# Reading a nanobody interface, side chain by side chain

Our target was TPR repeat-containing protein 02_01 from Orientia tsutsugamushi.

Target sequence: MLTDKYFNKGNSFFKLRKYQEAIKNYDLAIKYKPDFSDTYNNKGIALNKLGRHQEAMESYNLAIKYDPDNVYAYQLANEFAKKIKKSNLSIITD

Starting nanobody, numbered sequentially along the chain: QVQLQESGGGLVQAGGSLRLSCAASGNIEDFYAMGWYRQAPGKEREFVAAINSPGVTVYADSVKGRFTISRDNAKNTVYLQMNSLKPEDTAVYYCASRNPKYWGQGTQVTVSS

Predicted starting complex, target first:
Amino acid sequence: MLTDKYFNKGNSFFKLRKYQEAIKNYDLAIKYKPDFSDTYNNKGIALNKLGRHQEAMESYNLAIKYDPDNVYAYQLANEFAKKIKKSNLSIITD
Amino acid sequence: QVQLQESGGGLVQAGGSLRLSCAASGNIEDFYAMGWYRQAPGKEREFVAAINSPGVTVYADSVKGRFTISRDNAKNTVYLQMNSLKPEDTAVYYCASRNPKYWGQGTQVTVSS
């Protein structure tokens, strides 16, 4: 499926520390399957690597929206909520 | 198609250490988060720690600073180093995928006071 192709390509770029390229491929995967929780989770991590923390939190929240049983996504969102509070930034959770 | 095998559990005194291993069969290292969960008698299974393919980790607050999750992609193995163990860490520990679809059989950890 095209979603799997772009998701896997995004992960390959992530491993190479090419985070902007990773995000591009994650966005293509989202275009073809907008409810795949893992893609939003990995996109959020890549956004954080680029210092785009608010966008990362939005991506983690979408991962939770599309799979409420994704415990890893909840834990990621919680960790970054703590960091944002320390930096006096708010997290939008709903 | 994915099978998980835990090992390394046992009996240990409070303050002691154990290292759990989870060997995975199949090719799960690339894009799945792997994690450790635990279940004490009469309680619901709870999250302990997880690590994704690139190596990003998260921990439950109750184990943060005491437990370390790591992975060896060449061996298809995930580890949980447990230090400063407390009696409340007593549980069966399970290795699992991130939306726990695949589970191991569990390994018993008992921490005596």
């Amino acid at each position: 499926m095209l979603t799997d192709k772009y998701f896997n390509k995004g992960n390959s770029f992530f491993k190479l520390r090419k985070y902007q390229e990773a995000i591009k491929n994650y966005d293509l995967a989202i275009k073809y399957k907008p409810d795949f929780s893992d893609t939003y989770n990995n996109k959020g991590i890549a956004l954080n690597k680029l210092g785009r923390h608010q966008e990362a939190m939005e991506s983690y929240n979408l991962a939770i929206k599309y799979d409420p049983d994704n415990v890893y996504a909840y834990q990621l969102a919680n960790e970054f909520a703590k960091k944002i509070k320390k930096s006096n930034l708010s997290i939008i959770t709903d | 198609q994915v099978q998980l095998q835990e090992s390394g559990g046992g009996l240990v005194q409070a303050g002691g250490s154990l290292r759990l291993s989870c060997a995975a069969s199949g090719n799960i290292e690339d894009f799945y988060a792997m994690g450790w969960y635990r279940q004490a008698p009469g309680k619901e299974r709870e999250f302990v720690a997880a690590i994704n393919s690139p190596g990003v980790t998260v921990y439950a607050d109750s184990v943060k600073g005491r437990f370390t999750i790591s992975r060896d992609n060449a061996k298809n193995t995930v580890y949980l180093q447990m230090n400063s163990l407390k009696p409340e860490d007593t549980a069966v520990y399970y290795c699992a995928s991130r939306n726990p679809k695949y589970w191991g059989q569990g390994t018993q950890v008992t921490v005596s006071s």

Every structure and every effect on binding here was computed, and none was measured.

## 1. N52R

We began with N52R in the binder's CDR2. The predicted outcome for binding was a decline. The asparagine had rested against target Y72 and hydrogen bonded to it, whereas the arginine variant could not be placed reliably. A long, charged side chain probably did not fit there. The starting design remained our template, the best design so far.

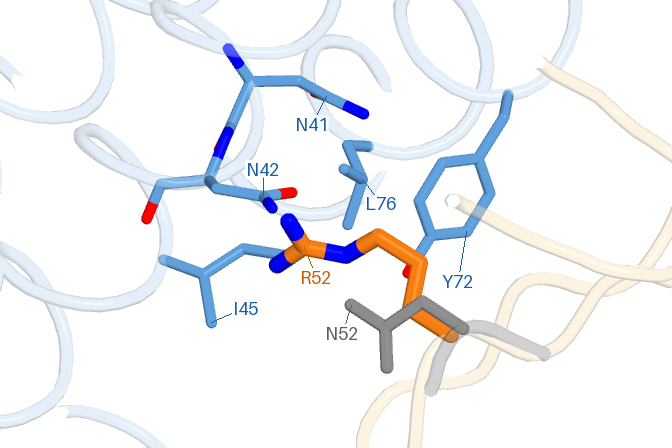
N52R laid onto the earlier design's pose near target N42, I45 and Y72, with the old side chain gray, the new one orange and target residues blue. In every panel, a dashed line is a polar contact in that particular model; the text follows the consensus of the predictions, so the two can differ.

## 2. Y32N

Consider Y32N in CDR1, which was predicted to improve binding. The tyrosine had made no consistent contact. The asparagine lay against target F7 and D38 and hydrogen bonded to D38 and N42, while binder N99 picked up target F36. A compact amide, able to donate and accept hydrogen bonds, seemed to suit this polar patch. This variant became the template.

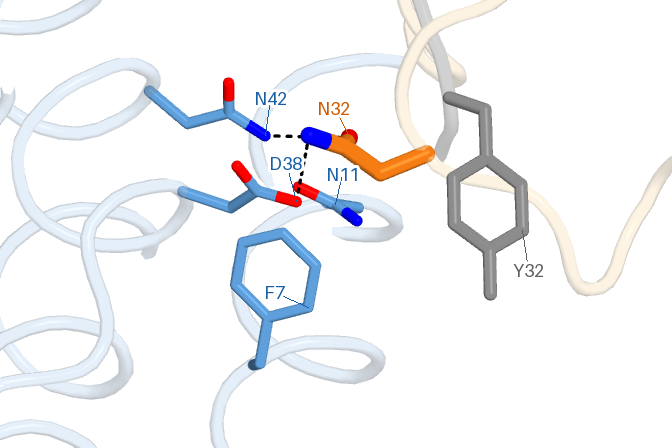
Y32N with target F7, N11, D38 and N42.

## 3. V56L

With V56L in CDR2, the binder was expected to bind less readily. Valine had touched target F14 and I45, and its backbone had hydrogen bonded to Y72. Leucine left the binding mode uncertain. Both are hydrophobic, so shape was the likelier problem, and we kept valine.

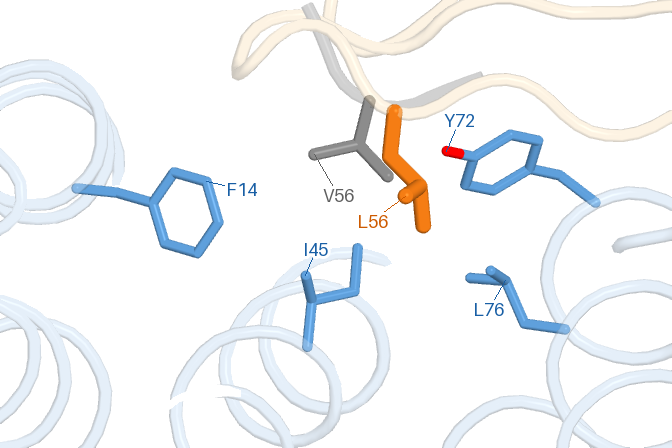
V56L with target F14, I45, Y72 and L76.

## 4. N52S

We returned to binder position 52 with N52S. The computed outcome was a steep decline. In the template, asparagine hydrogen bonded to target N42 as well as Y72, but with serine no dependable complex emerged. Since a longer and a shorter polar residue had both fared worse, the amide's particular reach probably mattered. N52 stayed.

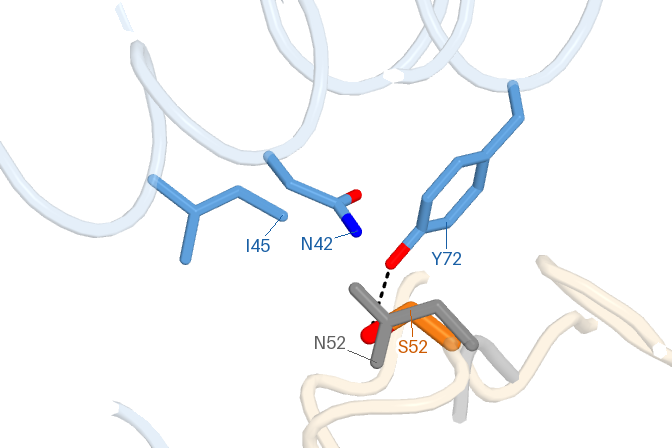
N52S with target N42, I45 and Y72.

## 5. T57P

Now take T57P in CDR2, which improved predicted binding. Threonine had only grazed target Y72, and proline made no lasting contact, so its own contacts did not explain the gain. Elsewhere, binder Y37 met target V71, and binder N99 traded F36 for D69 and a hydrogen bond to D67. Proline restricts the backbone and may have steadied its neighbors. We carried it forward in the template.

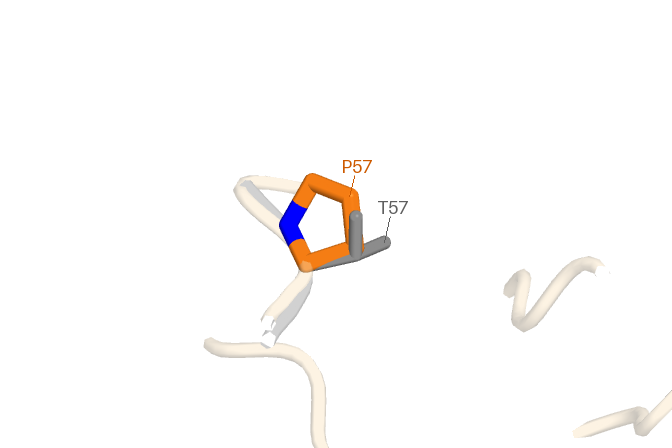
T57P, with no target residue close enough to be drawn.

## 6. P54I

Given P54I in CDR2, the binder was predicted to bind far more readily. Proline had touched target N11 and F14; isoleucine kept those and also reached N42 and I45. Binder N32 now hydrogen bonded to target D38 but no longer to N42, and binder A50 eased away from Y72. The branched hydrocarbon probably covered the surface around F14 and I45 more fully. This became the new template.

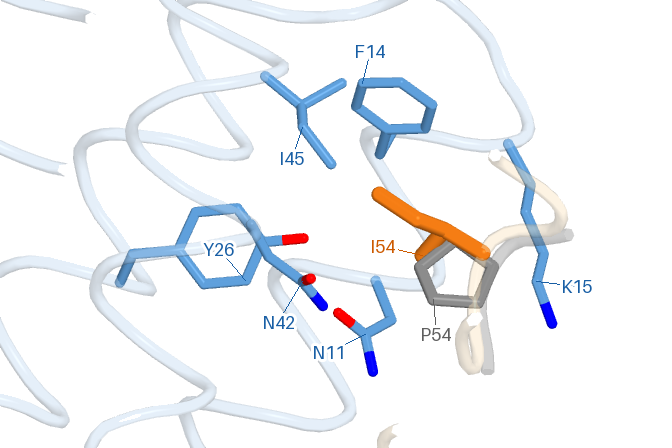
P54I with target N11, F14, N42 and I45.

## 7. N99L

We moved to CDR3 with N99L. The modelled outcome was a decline in binding. Asparagine had hydrogen bonded to target D67 and leaned on D69, while leucine merely brushed the stretch from D69 to Y72. A hydrocarbon side chain offers an acidic loop no hydrogen bond, which likely explained the cost. The template was unchanged.

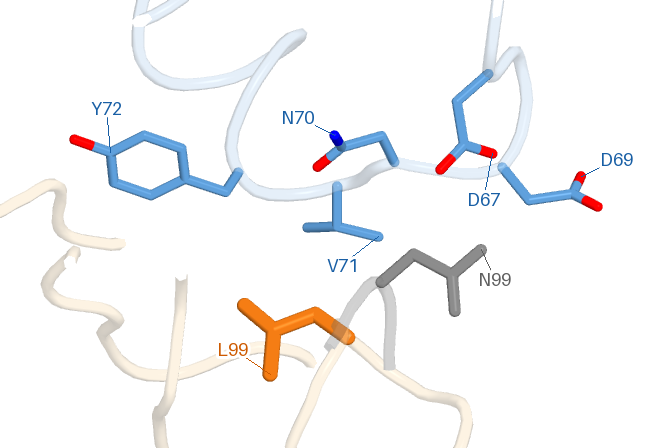
N99L with target D67, D69, N70, V71 and Y72.

## 8. A50P

Consider A50P in CDR2, which was expected to worsen binding greatly. Proline made firmer contact with target Y72 than alanine had, but look at the rest. Binder I54 lost target I45, and binder V58 lost target E79. The backbone hydrogen bond from binder Y59 to E79 disappeared, and binder D61 came close to that like-charged glutamate. Proline may have distorted the strand, so we kept alanine.

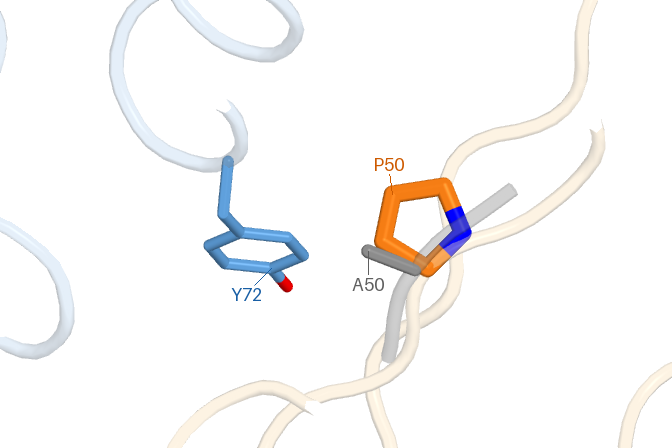
A50P with target Y72.

## 9. S53K

With S53K in CDR2, the binder was predicted to bind about as before. Serine had skimmed target F7, N11, K15 and N42, and lysine skimmed only K15. Binder R98 lost its salt bridge to target D38, without an evident penalty. Position 53 seemed to contribute little directly, and the template retained serine.

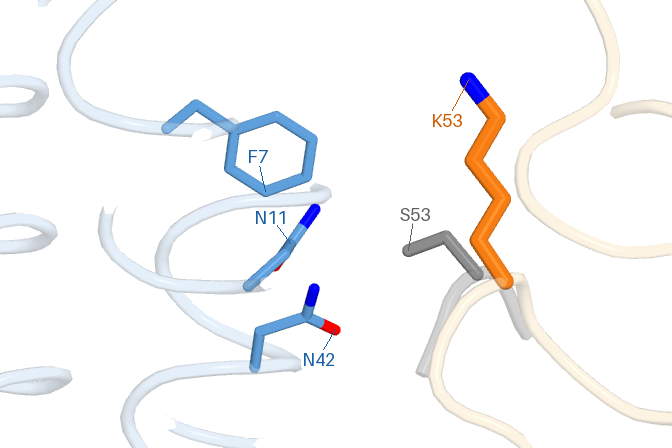
S53K with target F7, N11 and N42.

## 10. P57M

Next came P57M in CDR2. The predicted outcome was a large decline. Proline had been only marginally in touch with target E79, and methionine held no contact. Binder A50 gained target Y72, but binder Y59 lost its backbone bond to E79, and binder D61 approached that same acid. Proline had now outperformed both threonine and methionine, suggesting that its value lay in backbone shape. It stayed.

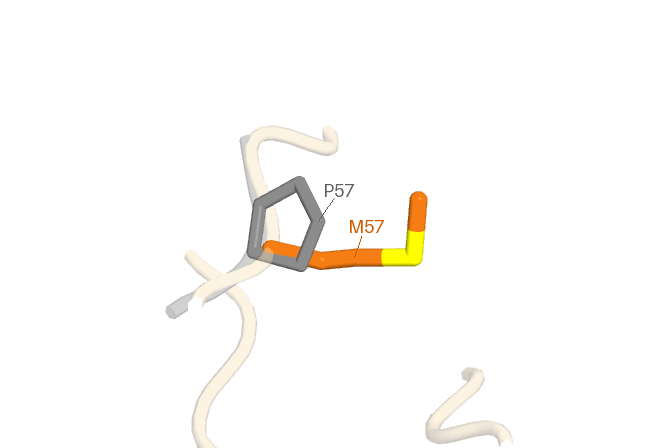
P57M, with no target residue near enough to show.

## 11. A50V

Take A50V in CDR2, which was computed to worsen binding. Valine pressed on target Y72 where alanine had hardly reached, and again the backbone bond from binder Y59 to target E79 was lost. Both larger residues at position 50 had made this trade, so extra bulk probably shifted how the binder sat. We kept the template.

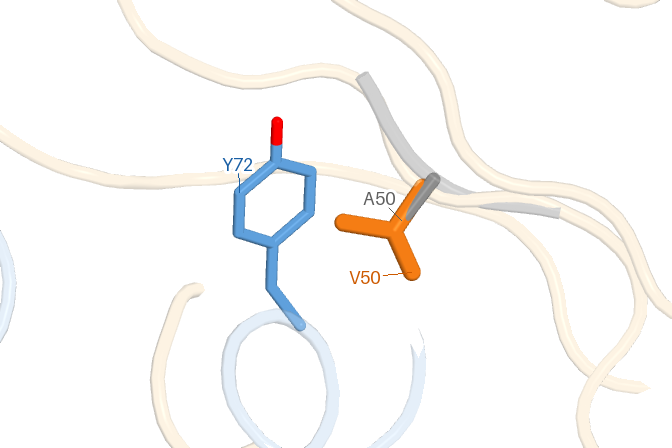
A50V with target Y72.

## 12. D30F

Carrying D30F in CDR1, the binder was expected to bind less readily. Aspartate had no regular partner, and phenylalanine only grazed target N8, while binder P100 lost target V71. The ring apparently found little surface to bury, though the contacts left the distant loss unexplained. We did not keep this substitution.

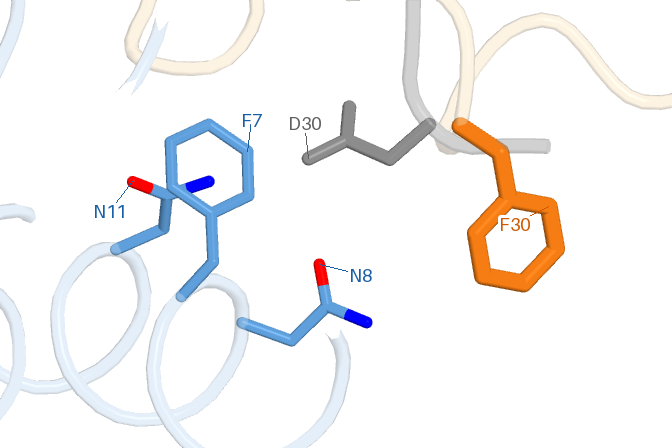
D30F with target F7, N8 and N11.

## 13. N99K

We revisited CDR3 with N99K. The outcome for predicted binding was a decline. Lysine formed a salt bridge with target D67, replacing asparagine's hydrogen bond there and giving up the contact with D69. Opposite charge was not enough. Like leucine, lysine probably fitted this loop less closely than the short amide, so N99 remained.

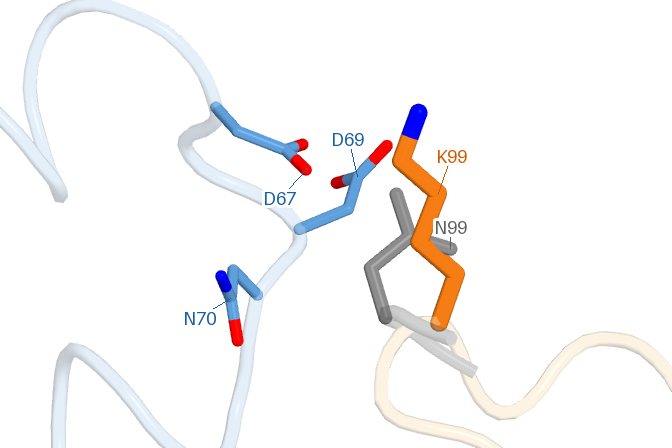
N99K with target D67, D69 and N70.

## 14. I54G

Consider I54G in CDR2, which was predicted to worsen binding sharply. Isoleucine had spanned target N11, F14, N42 and I45; with glycine, the complex had no trustworthy arrangement. The order of isoleucine, then proline, then glycine suggested that filling this space mattered, though glycine may also have loosened the loop. Isoleucine stayed.

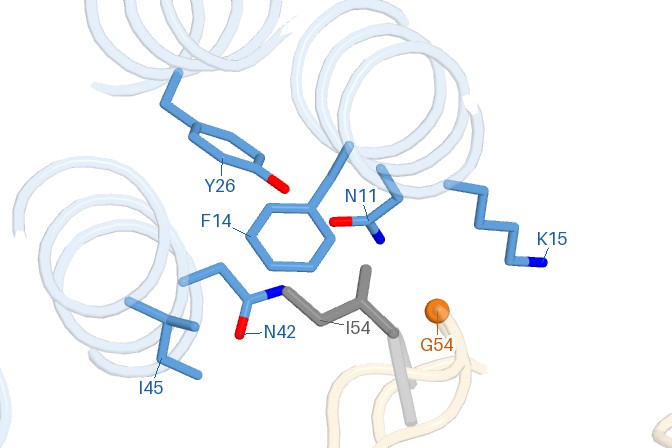
I54G with target N11, F14, N42 and I45.

## 15. I51R

With I51R in CDR2, the modelled binder bound less readily. Both side chains made only glancing contact with target Y72, but binder N32 lost its hydrogen bond and close contact with target D38. Position 51 usually faces into a nanobody's core, so a charge there may have disturbed the neighboring loops. The template stood.

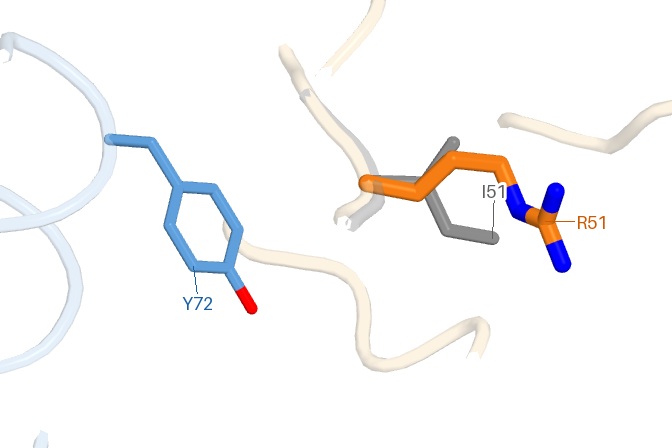
I51R with target Y72.

## 16. V58W

We then made the CDR2 substitution V58W. The computed outcome was a severe decline. Valine had nestled against target Y72, Q75, L76 and E79, and the tryptophan variant could not be positioned with confidence. The large ring probably had no room against this helix, and we kept valine.

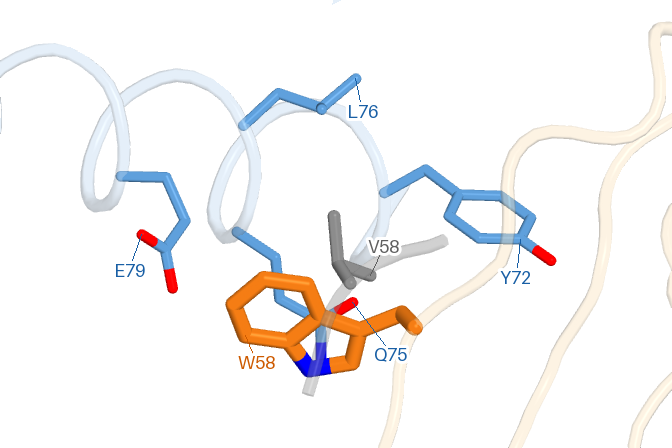
V58W with target Y72, Q75, L76 and E79.

## What the predictions favored

The best design carried Y32N/P54I/T57P. Its interface was modelled with confidence, and its predicted binding was far better than that of the start.

Final sequence: QVQLQESGGGLVQAGGSLRLSCAASGNIEDFNAMGWYRQAPGKEREFVAAINSIGVPVYADSVKGRFTISRDNAKNTVYLQMNSLKPEDTAVYYCASRNPKYWGQGTQVTVSS

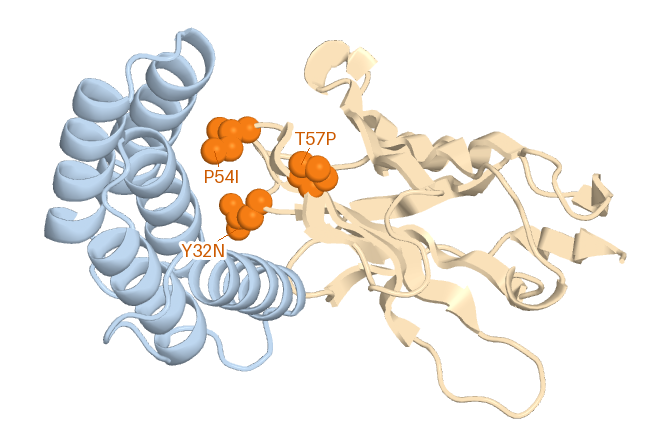
The whole final complex, with the target pale blue, the binder pale orange and side chains that differ from the start as orange spheres.

So what did this target want? The predictions favored branched hydrophobic side chains of the right size in CDR2: I54 over target F14 and I45, V56 beside I45, and V58 along the helix from Y72 to E79. They favored short amides at the polar sites, with binder N32 facing target D38, N52 bridging target N42 and Y72, and N99 meeting target D67 and D69. Alanine at binder position 50 and proline at 57 went with an intact backbone bond from binder Y59 to target E79.

Other modelled contacts were never tested by substitution. Binder A33, F47 and P100 rested on target Y72, Q75 and V71, while binder D61, K64 and R98 formed salt bridges with target K82, E79 and D38, respectively.

The predictions argued against extra bulk at binder positions 50, 56 and 58, glycine at 54, arginine at 51, an aromatic ring at 30, and replacing the amides at 52 and 99. A new contact or salt bridge was no guarantee of better predicted binding when it displaced contacts already in place.